# Computational notebook: a three-helix minibinder against a bacterial Fic/DOC family protein

A single aspartate stands out at this site on the target, a bacterial Fic/DOC family protein: it is the only acidic residue in a patch made mostly of nonpolar side chains, with several lysines around it. The binder is a 76-residue minibinder. Structures and outcomes alike are computed: a model predicted each interface and scored it, and nothing here was measured.

Target sequence: MVKQKVLLSEKVIKDIHSLVLMDNRADRGIYRRVPVTIMGAVHTPPQPYLLPTRMEQLIIKYQGCFSHVVERVSQFHLEFEAIHPFIDGNGRTGRLLLNLELMKEGYPPINIKFSDRKRYYDCFTSYHINGEDPSEMVSLVREYLEEELLRYIEIVRNANEMSKFQ

Starting binder sequence: QMSDKEILLAFIRLMMYFFEILEDEDPSKEAIKKFIKDAKKLLKILKGDSDNPFARKIIKILIIWIKILEQMLNDQ

Here is the predicted structure of the unmutated complex.
Amino acid sequence: MVKQKVLLSEKVIKDIHSLVLMDNRADRGIYRRVPVTIMGAVHTPPQPYLLPTRMEQLIIKYQGCFSHVVERVSQFHLEFEAIHPFIDGNGRTGRLLLNLELMKEGYPPINIKFSDRKRYYDCFTSYHINGEDPSEMVSLVREYLEEELLRYIEIVRNANEMSKFQ
Amino acid sequence: QMSDKEILLAFIRLMMYFFEILEDEDPSKEAIKKFIKDAKKLLKILKGDSDNPFARKIIKILIIWIKILEQMLNDQ
């Protein structure tokens, strides 16, 4: 792979999933082979035989999207988790992918806090109940990103002020 | 010289570790020092490959993460 930027691909997604699960897990980097349901979800994830096609379609859709990066990554995250391609580690993998795509656009990575998990899960419910409206996830990601940007600016400002006095 | 894939995976491992430290209510000094050591190793490699735009984005993030954790270490 050439080598001055990393494009989103099924291979990249599977490689990141391999880091998410423990080294000795046989299911690292491998799409699930069994049907699953997501507790409390109104949608049913695809049958396993459809996963390669659905993941390819998702990636193509994302690469053709020209909306703001916060909107693109929020939509991608919602659809990735709706496909639920792995038996385990979908949430962590999806959040790592979201952060990778933010970073590619010059934005800091975000960490959705465990204390905020109800709001995070409500974003998925809102999406599936309200005609696939991503607005709640977009708001969540934007708010986290704004907070990180303010923190990064303060860190850089403090470092510059320290060098002036030393 | 690291490939783009090797750089990506090394960075993802550090991101997972960074967020584990931030979520821990009482991270050990040893965990913080290990992160800083590992982050500085990657940073040194990436600065040697400064023509790579992907590496430059990671460098900016790693510098800030090291500063955050150095502050945490000093506050203990």

The aspartate is target D15. In the starting model, binder helix 1 lay across it and its neighbors V12, I16 and L19, and ran on past L96, L100 and M103 to the loop P109-I110-N111. Binder helix 3 covered M103 and K104, then Y152 and I155. Helix 2 made no listed contact. Each step below changed the best design so far, called the reference.

## 1. L8E/L9K/F11Y

This edit changed three neighbors on helix 1. In the reference, binder L8 packed on target L100, L9 on D15 and L19, and F11 on M103.

The triple edit ranked far lower, and the starting design stayed the reference. E8 still lay against L100 and also met V6, Y11 kept M103, but K9 had only a slight touch on L19. A likely reason is that a charged glutamate suits the nonpolar V6/L100 surface poorly, though the three changes cannot be separated here.

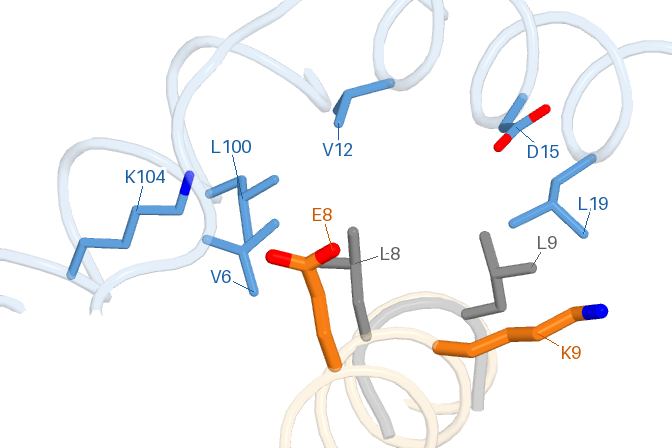
Close-up of L8E/L9K/F11Y with target V6, V12, D15, L19, L100 and K104; the old side chains are gray, the new ones orange and the target's residues blue. These views use one predicted model apiece and draw its polar contacts as dashes; only those that persist from model to model count as bonds in the text.

## 2. N52K/K57L/I58R

Binder N52, in a loop, had no steady target contact. On helix 3, K57 packed on target K104 and I58 on M103.

Predicted affinity decreased, so the edit was not kept. K52 remained without a partner, L57 moved its packing to M103 and G106, and R58 lost its hold on M103. Placing a charged arginine where isoleucine had met a nonpolar methionine probably cost something, but the edit's parts were not tested alone.

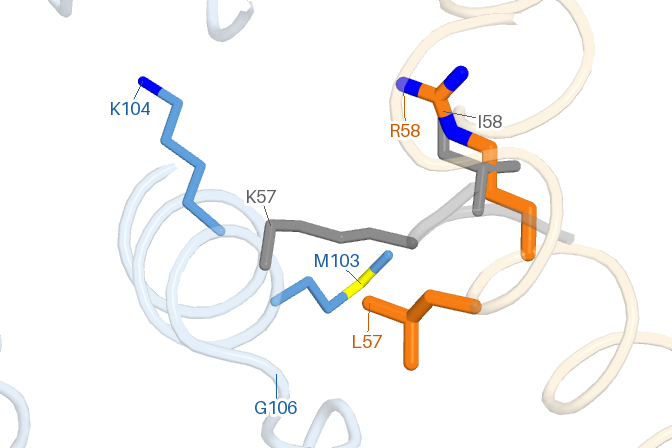
Close-up of K57L and I58R with target M103, K104 and G106.

## 3. E23H

Binder E23, near the end of helix 1, hydrogen-bonded to target N111. The edit put histidine there.

It ranked far lower than the reference, which carried on unchanged. H23 kept a hydrogen bond to N111 and even packed against it, while M15 lost P109 and F54 lost V6 and M103. Those distant losses accompany the drop, but the contacts at position 23 itself do not explain its size.

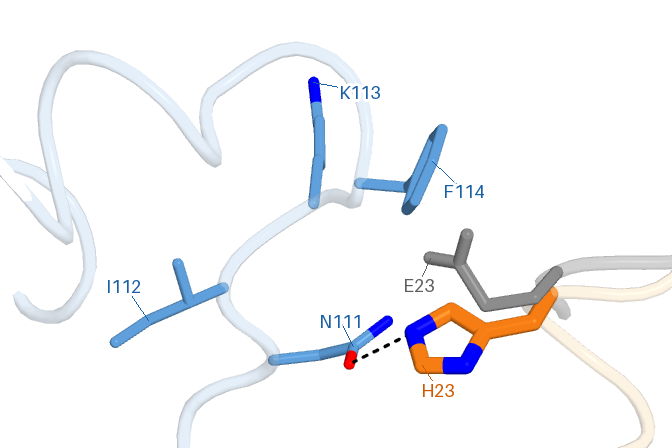
Close-up of E23H with target N111, I112, K113 and F114.

## 4. I64V

Binder I64, on helix 3, packed on target Y152 and I155. Valine is also nonpolar and branched, but one carbon smaller.

This edit ranked higher and became the new reference. V64 touched the same two residues, so the contact list does not show where the gain came from. The smaller side chain may simply fit better beside Y152 and I155.

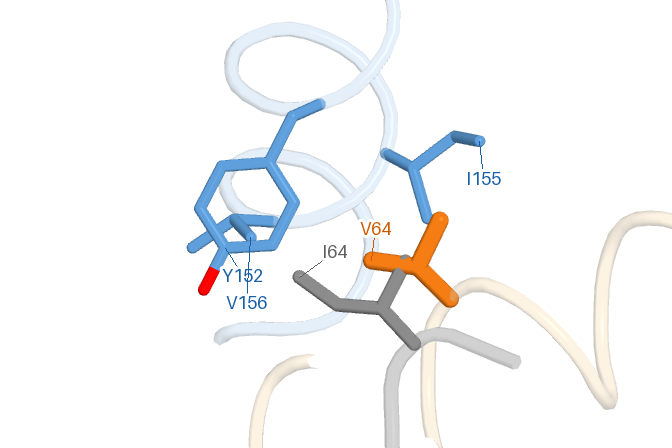
Close-up of I64V with target Y152, I155 and V156.

## 5. K5Q/I12M/M15Y

All three positions lie on helix 1. Binder K5 formed a salt bridge with target D15 while sitting close to the like-charged K11; I12 packed on I16, L19 and L96; M15 packed on L96, N99 and P109.

The combination was expected to reduce affinity by a large margin, and the reference stood. Q5 kept a hydrogen bond to D15, M12 exchanged I16 for L100, and Y15 gained M103 and a hydrogen bond to N99 but lost P109. On helix 3, F54 let go of L100 and M103. The new polar contact evidently did not make up for the rest, and the blame cannot be assigned to one residue.

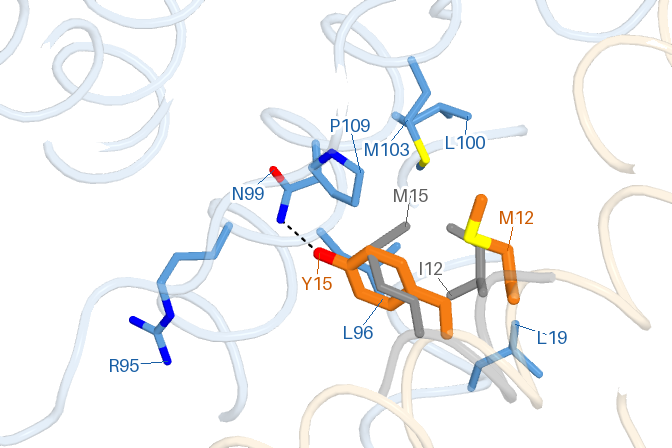
Close-up of I12M and M15Y with target L19, R95, L96, N99, L100, M103 and P109.

## 6. F54G

Binder F54, on helix 3, packed on target L100 and M103. Glycine removed its side chain entirely.

Predicted affinity fell far below the reference, and F54 was retained. G54 had only faint contact with target V2 and K3. L8 also lost L100, R13 lost L19, and K57 lost M103. The likely cause is the missing nonpolar bulk, which left L100 and M103 less covered.

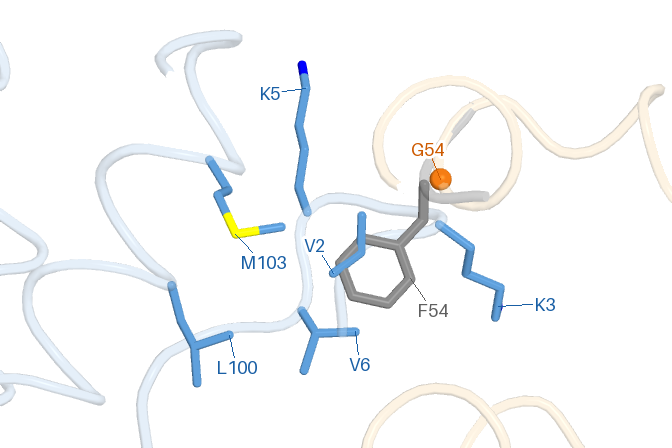
Close-up of F54G with target V2, K3, K5, V6, L100 and M103.

## 7. L8Y

Binder L8 now packed on target V6 and L100. The edit offered a larger, aromatic side chain with a polar hydroxyl.

It ranked lower, and leucine stayed in the reference. Y8 held V6 and L100 and added V12, yet M15 lost P109, F54 lost L100 and K57 lost M103. Tyrosine's extra size may have disturbed the neighboring packing, so that one added contact came at the expense of several others.

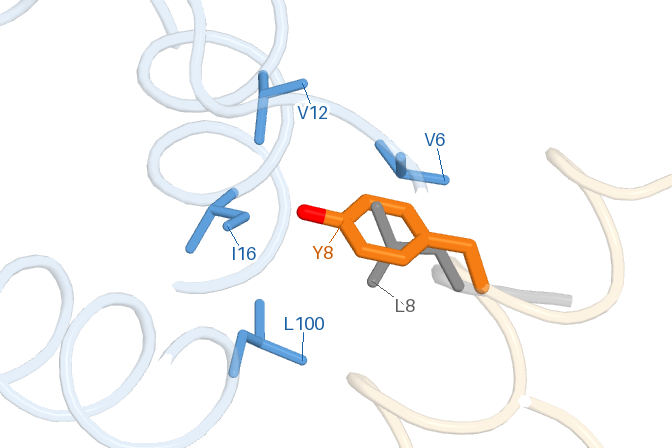
Close-up of L8Y with target V6, V12, I16 and L100.

## 8. K47S/F54V/V64L

Binder K47, on helix 2, had no steady target contact. F54 packed on target L100 and M103, and V64 on Y152 and I155.

The triple edit ranked far lower and was set aside. S47 still touched nothing, V54 was left with a slight brush against target K5, and L64 kept Y152 but not I155. Valine was probably too short at 54 to cover L100 and M103, though the change at 64 may have contributed too.

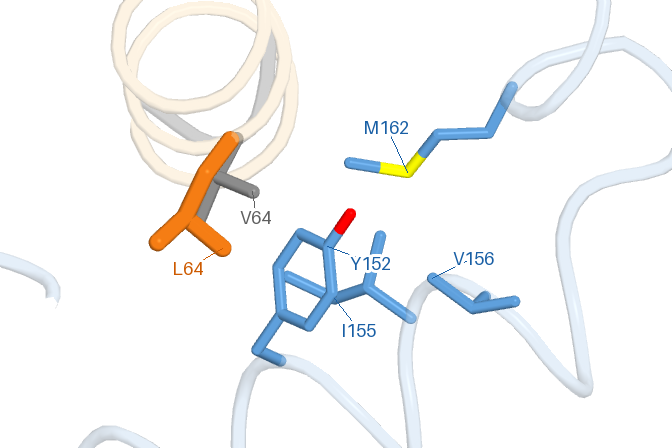
Close-up of V64L with target Y152, I155, V156 and M162.

## 9. E23F

This edit returned to binder E23 and its hydrogen bond to target N111, substituting a nonpolar aromatic ring for the acid.

The outcome was a lower rank, and E23 remained. The whole binder shifted in the model: F23 packed on I112, R117, Y120 and Y121, while K5 lost its salt bridge with D15 and L8 lost L100. Phenylalanine cannot make the side-chain hydrogen bond that glutamate made, and its new nonpolar contacts apparently did not repay the shift.

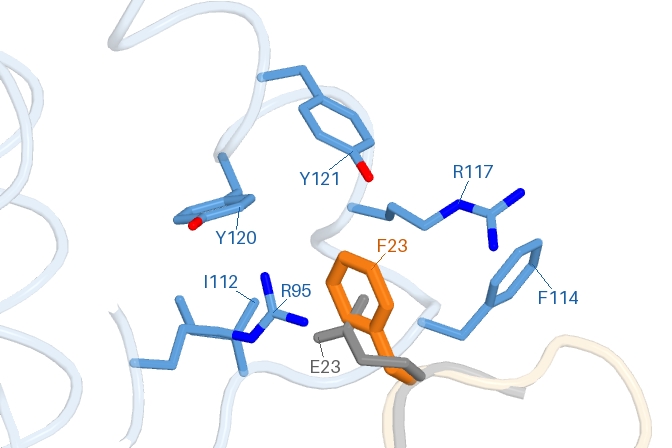
Close-up of E23F, the old binder laid onto the new pose, with target R95, I112, F114, R117, Y120 and Y121.

## 10. F19P

Binder F19, on helix 1, packed on target P109, I110 and N111. Proline is smaller, lacks the aromatic ring and tends to disrupt helices.

The edit ranked far below the reference and was dropped. P19 touched only N111, and the binder moved: K5 lost D15, L8 lost L100 and R13 lost L19. Both the lost ring and strain in the helix could be responsible.

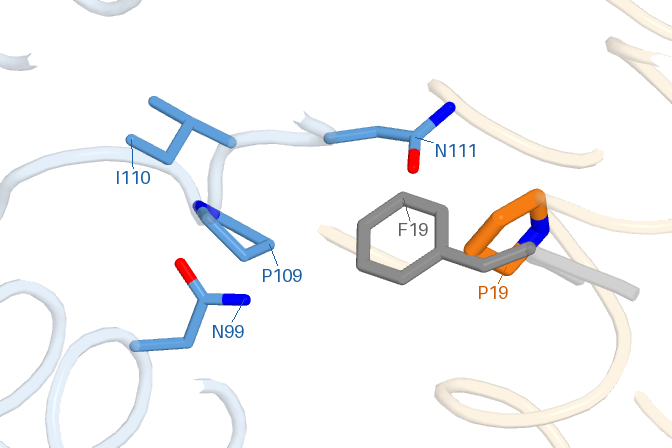
Close-up of F19P with target N99, P109, I110 and N111.

## 11. K5M

Binder K5 still paired with target D15 and still sat near K11, a neighbor of the same charge. Methionine is about as long but uncharged.

Predicted affinity increased, and M5 entered the reference. The salt bridge was gone; M5 touched V6, V12 and D15 only lightly, and F54 lost L100. Relief from K11's like charge, together with a nonpolar chain near V6 and V12, may have outweighed the lost ion pair.

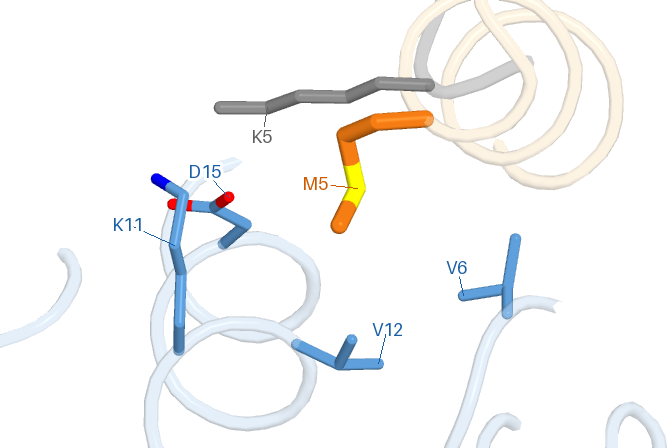
Close-up of K5M with target V6, K11, V12 and D15.

## 12. R13L/I61M/W65Y

Binder R13, on helix 1, packed on target L19. On helix 3, I61 packed on M103 and P109, while W65 packed on P109 and hydrogen-bonded to Y152.

This combination ranked far lower, leaving the reference as it was. The model gave no binding position it could be sure of, so no new contacts can be read for L13, M61 or Y65. Tyrosine offers less aromatic surface than tryptophan, which may have mattered, but the result cannot be divided among the three.

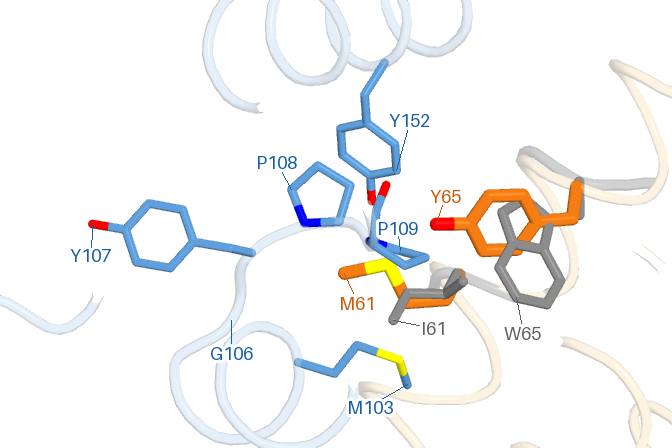
Close-up of I61M and W65Y with target M103, G106, Y107, P108, P109 and Y152.

## 13. L9A/F19W/F54G

Binder L9 packed on target D15 and L19, F19 on P109, I110 and N111, and F54 on M103.

The edit was expected to reduce affinity severely and was not carried forward. A9 kept only L19, and G54 lost M103. W19 held all three of its partners and added E148. Elsewhere, L8 lost V6 and L100. Losing nonpolar bulk at 9 and 54 is a plausible cause; tryptophan's own effect stays unknown.

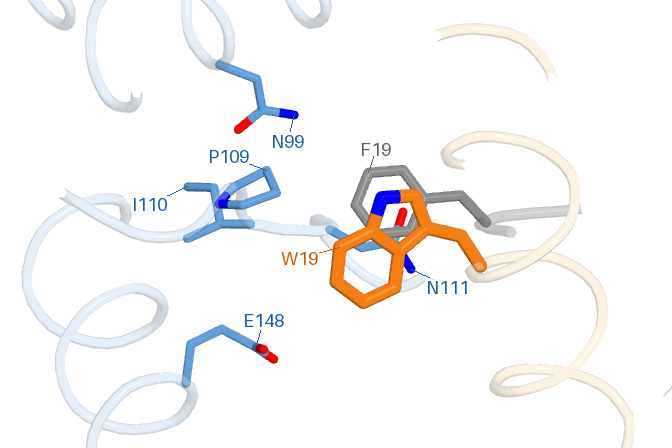
Close-up of F19W with target N99, P109, I110, N111 and E148.

## 14. F19H

Binder F19 again covered target P109, I110 and N111. Histidine kept a ring, but a smaller and more polar one.

It ranked far lower, and phenylalanine stayed. H19 packed only on N111, losing P109 and I110. A polar ring is probably a poor replacement where the partners include a proline and an isoleucine.

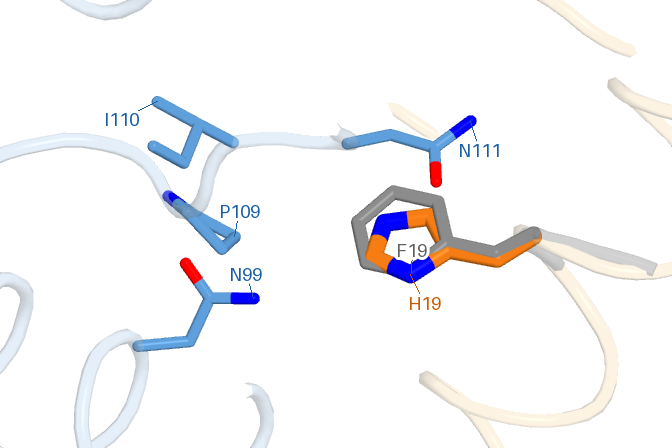
Close-up of F19H with target N99, P109, I110 and N111.

## 15. F19G

The same three contacts were at stake when glycine took the place of binder F19.

The design ranked lower, and the reference did not change. G19 scarcely reached N111, and the binder shifted, with L8 losing V6 and L100 and L9 losing D15. Without a side chain at 19, the loop contact probably had too little nonpolar surface to hold the helix in place.

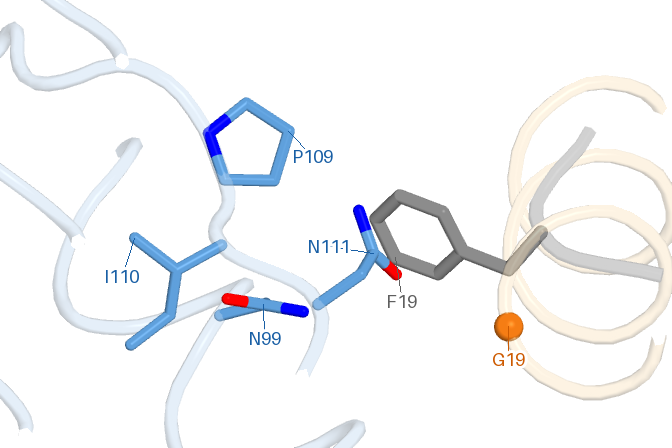
Close-up of F19G with target N99, P109, I110 and N111.

## 16. L8I/F54L/K67I

Binder L8 packed on target V6 and L100, F54 on M103, and K67, on helix 3, on I155 and A159.

The triple edit ranked higher and became the reference. I8 and L54 kept their predecessors' partners; I67 kept I155 but not A159, and I68 lost R151. All three new residues are nonpolar, which suits these mostly nonpolar partners, but the gain belongs to the set and not to any one member.

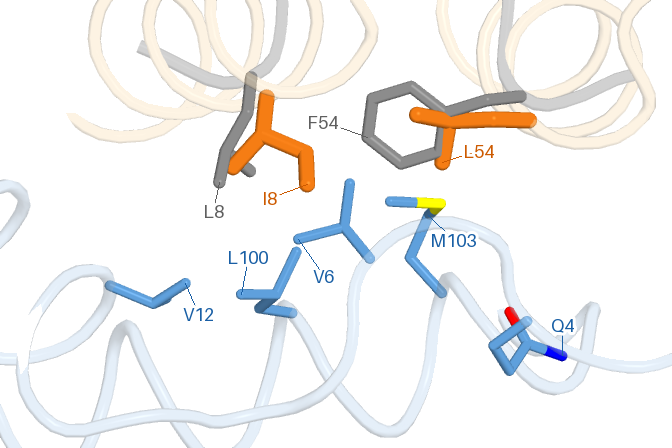
Close-up of L8I and F54L with target Q4, V6, V12, L100 and M103.

## 17. L9K

Binder L9 packed on target D15 and L19. Lysine brought a positive charge toward the acid.

Predicted affinity was essentially unchanged, so L9 was kept. K9 held both contacts and formed a salt bridge with D15, while I12 lost I16. The new ion pair may have been offset by the loss of nonpolar character.

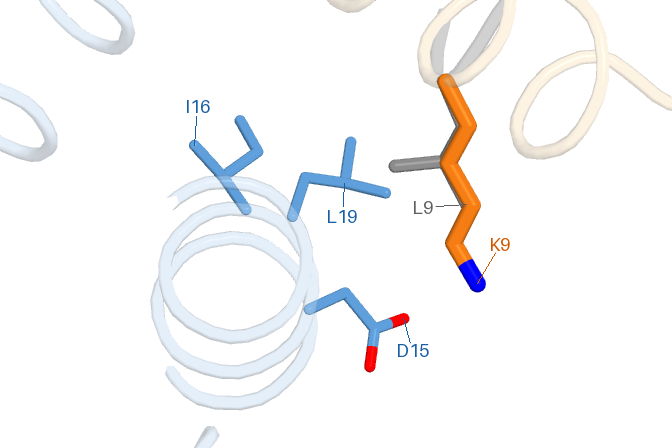
Close-up of L9K with target D15, I16 and L19.

## Overall best design

The best design was the reference set at step 16. It carried K5M, L8I, F54L, I64V and K67I, and ranked far higher than the starting binder.

Final binder sequence: QMSDMEIILAFIRLMMYFFEILEDEDPSKEAIKKFIKDAKKLLKILKGDSDNPLARKIIKILIVWIIILEQMLNDQ

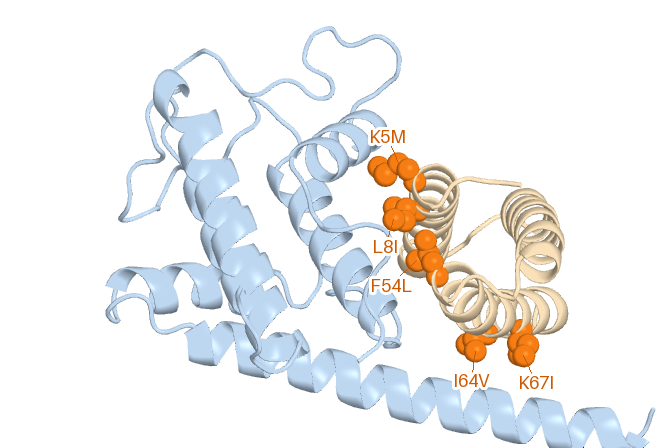
The whole final complex, target pale blue and binder pale orange, with the side chains that differ from the start as orange spheres.

## What this target wants from a binder

The predictions favor a mostly nonpolar face on helices 1 and 3, with a few well-placed polar contacts. Position 19 gives the clearest lesson: phenylalanine covers P109, I110 and N111, and proline, histidine and glycine all ranked lower. Tryptophan kept those contacts but was tried only alongside other changes.

Position 54 needs nonpolar bulk against M103. Glycine alone was very costly; leucine was accepted within a successful set, and valine appeared in a failed one. Position 8 favors a compact aliphatic side chain against V6 and L100: tyrosine ranked lower alone, glutamate failed in a group, and isoleucine succeeded in one. At position 64, valine is preferred to isoleucine beside Y152 and I155.

Near D15, charge pairing looks optional. Methionine at 5 ranked higher despite giving up a salt bridge, and lysine at 9 gained one without benefit. At position 23, glutamate is the best choice tried near N111; keeping a hydrogen bond there did not rescue histidine.

Positions 12, 13, 15, 57, 58, 61 and 65 also touch the target, but they were changed only in groups that ranked lower, so caution is wiser than a firm rule. What to avoid most clearly is removing the large nonpolar side chains at 19 and 54, or trading broad packing for a single new polar contact.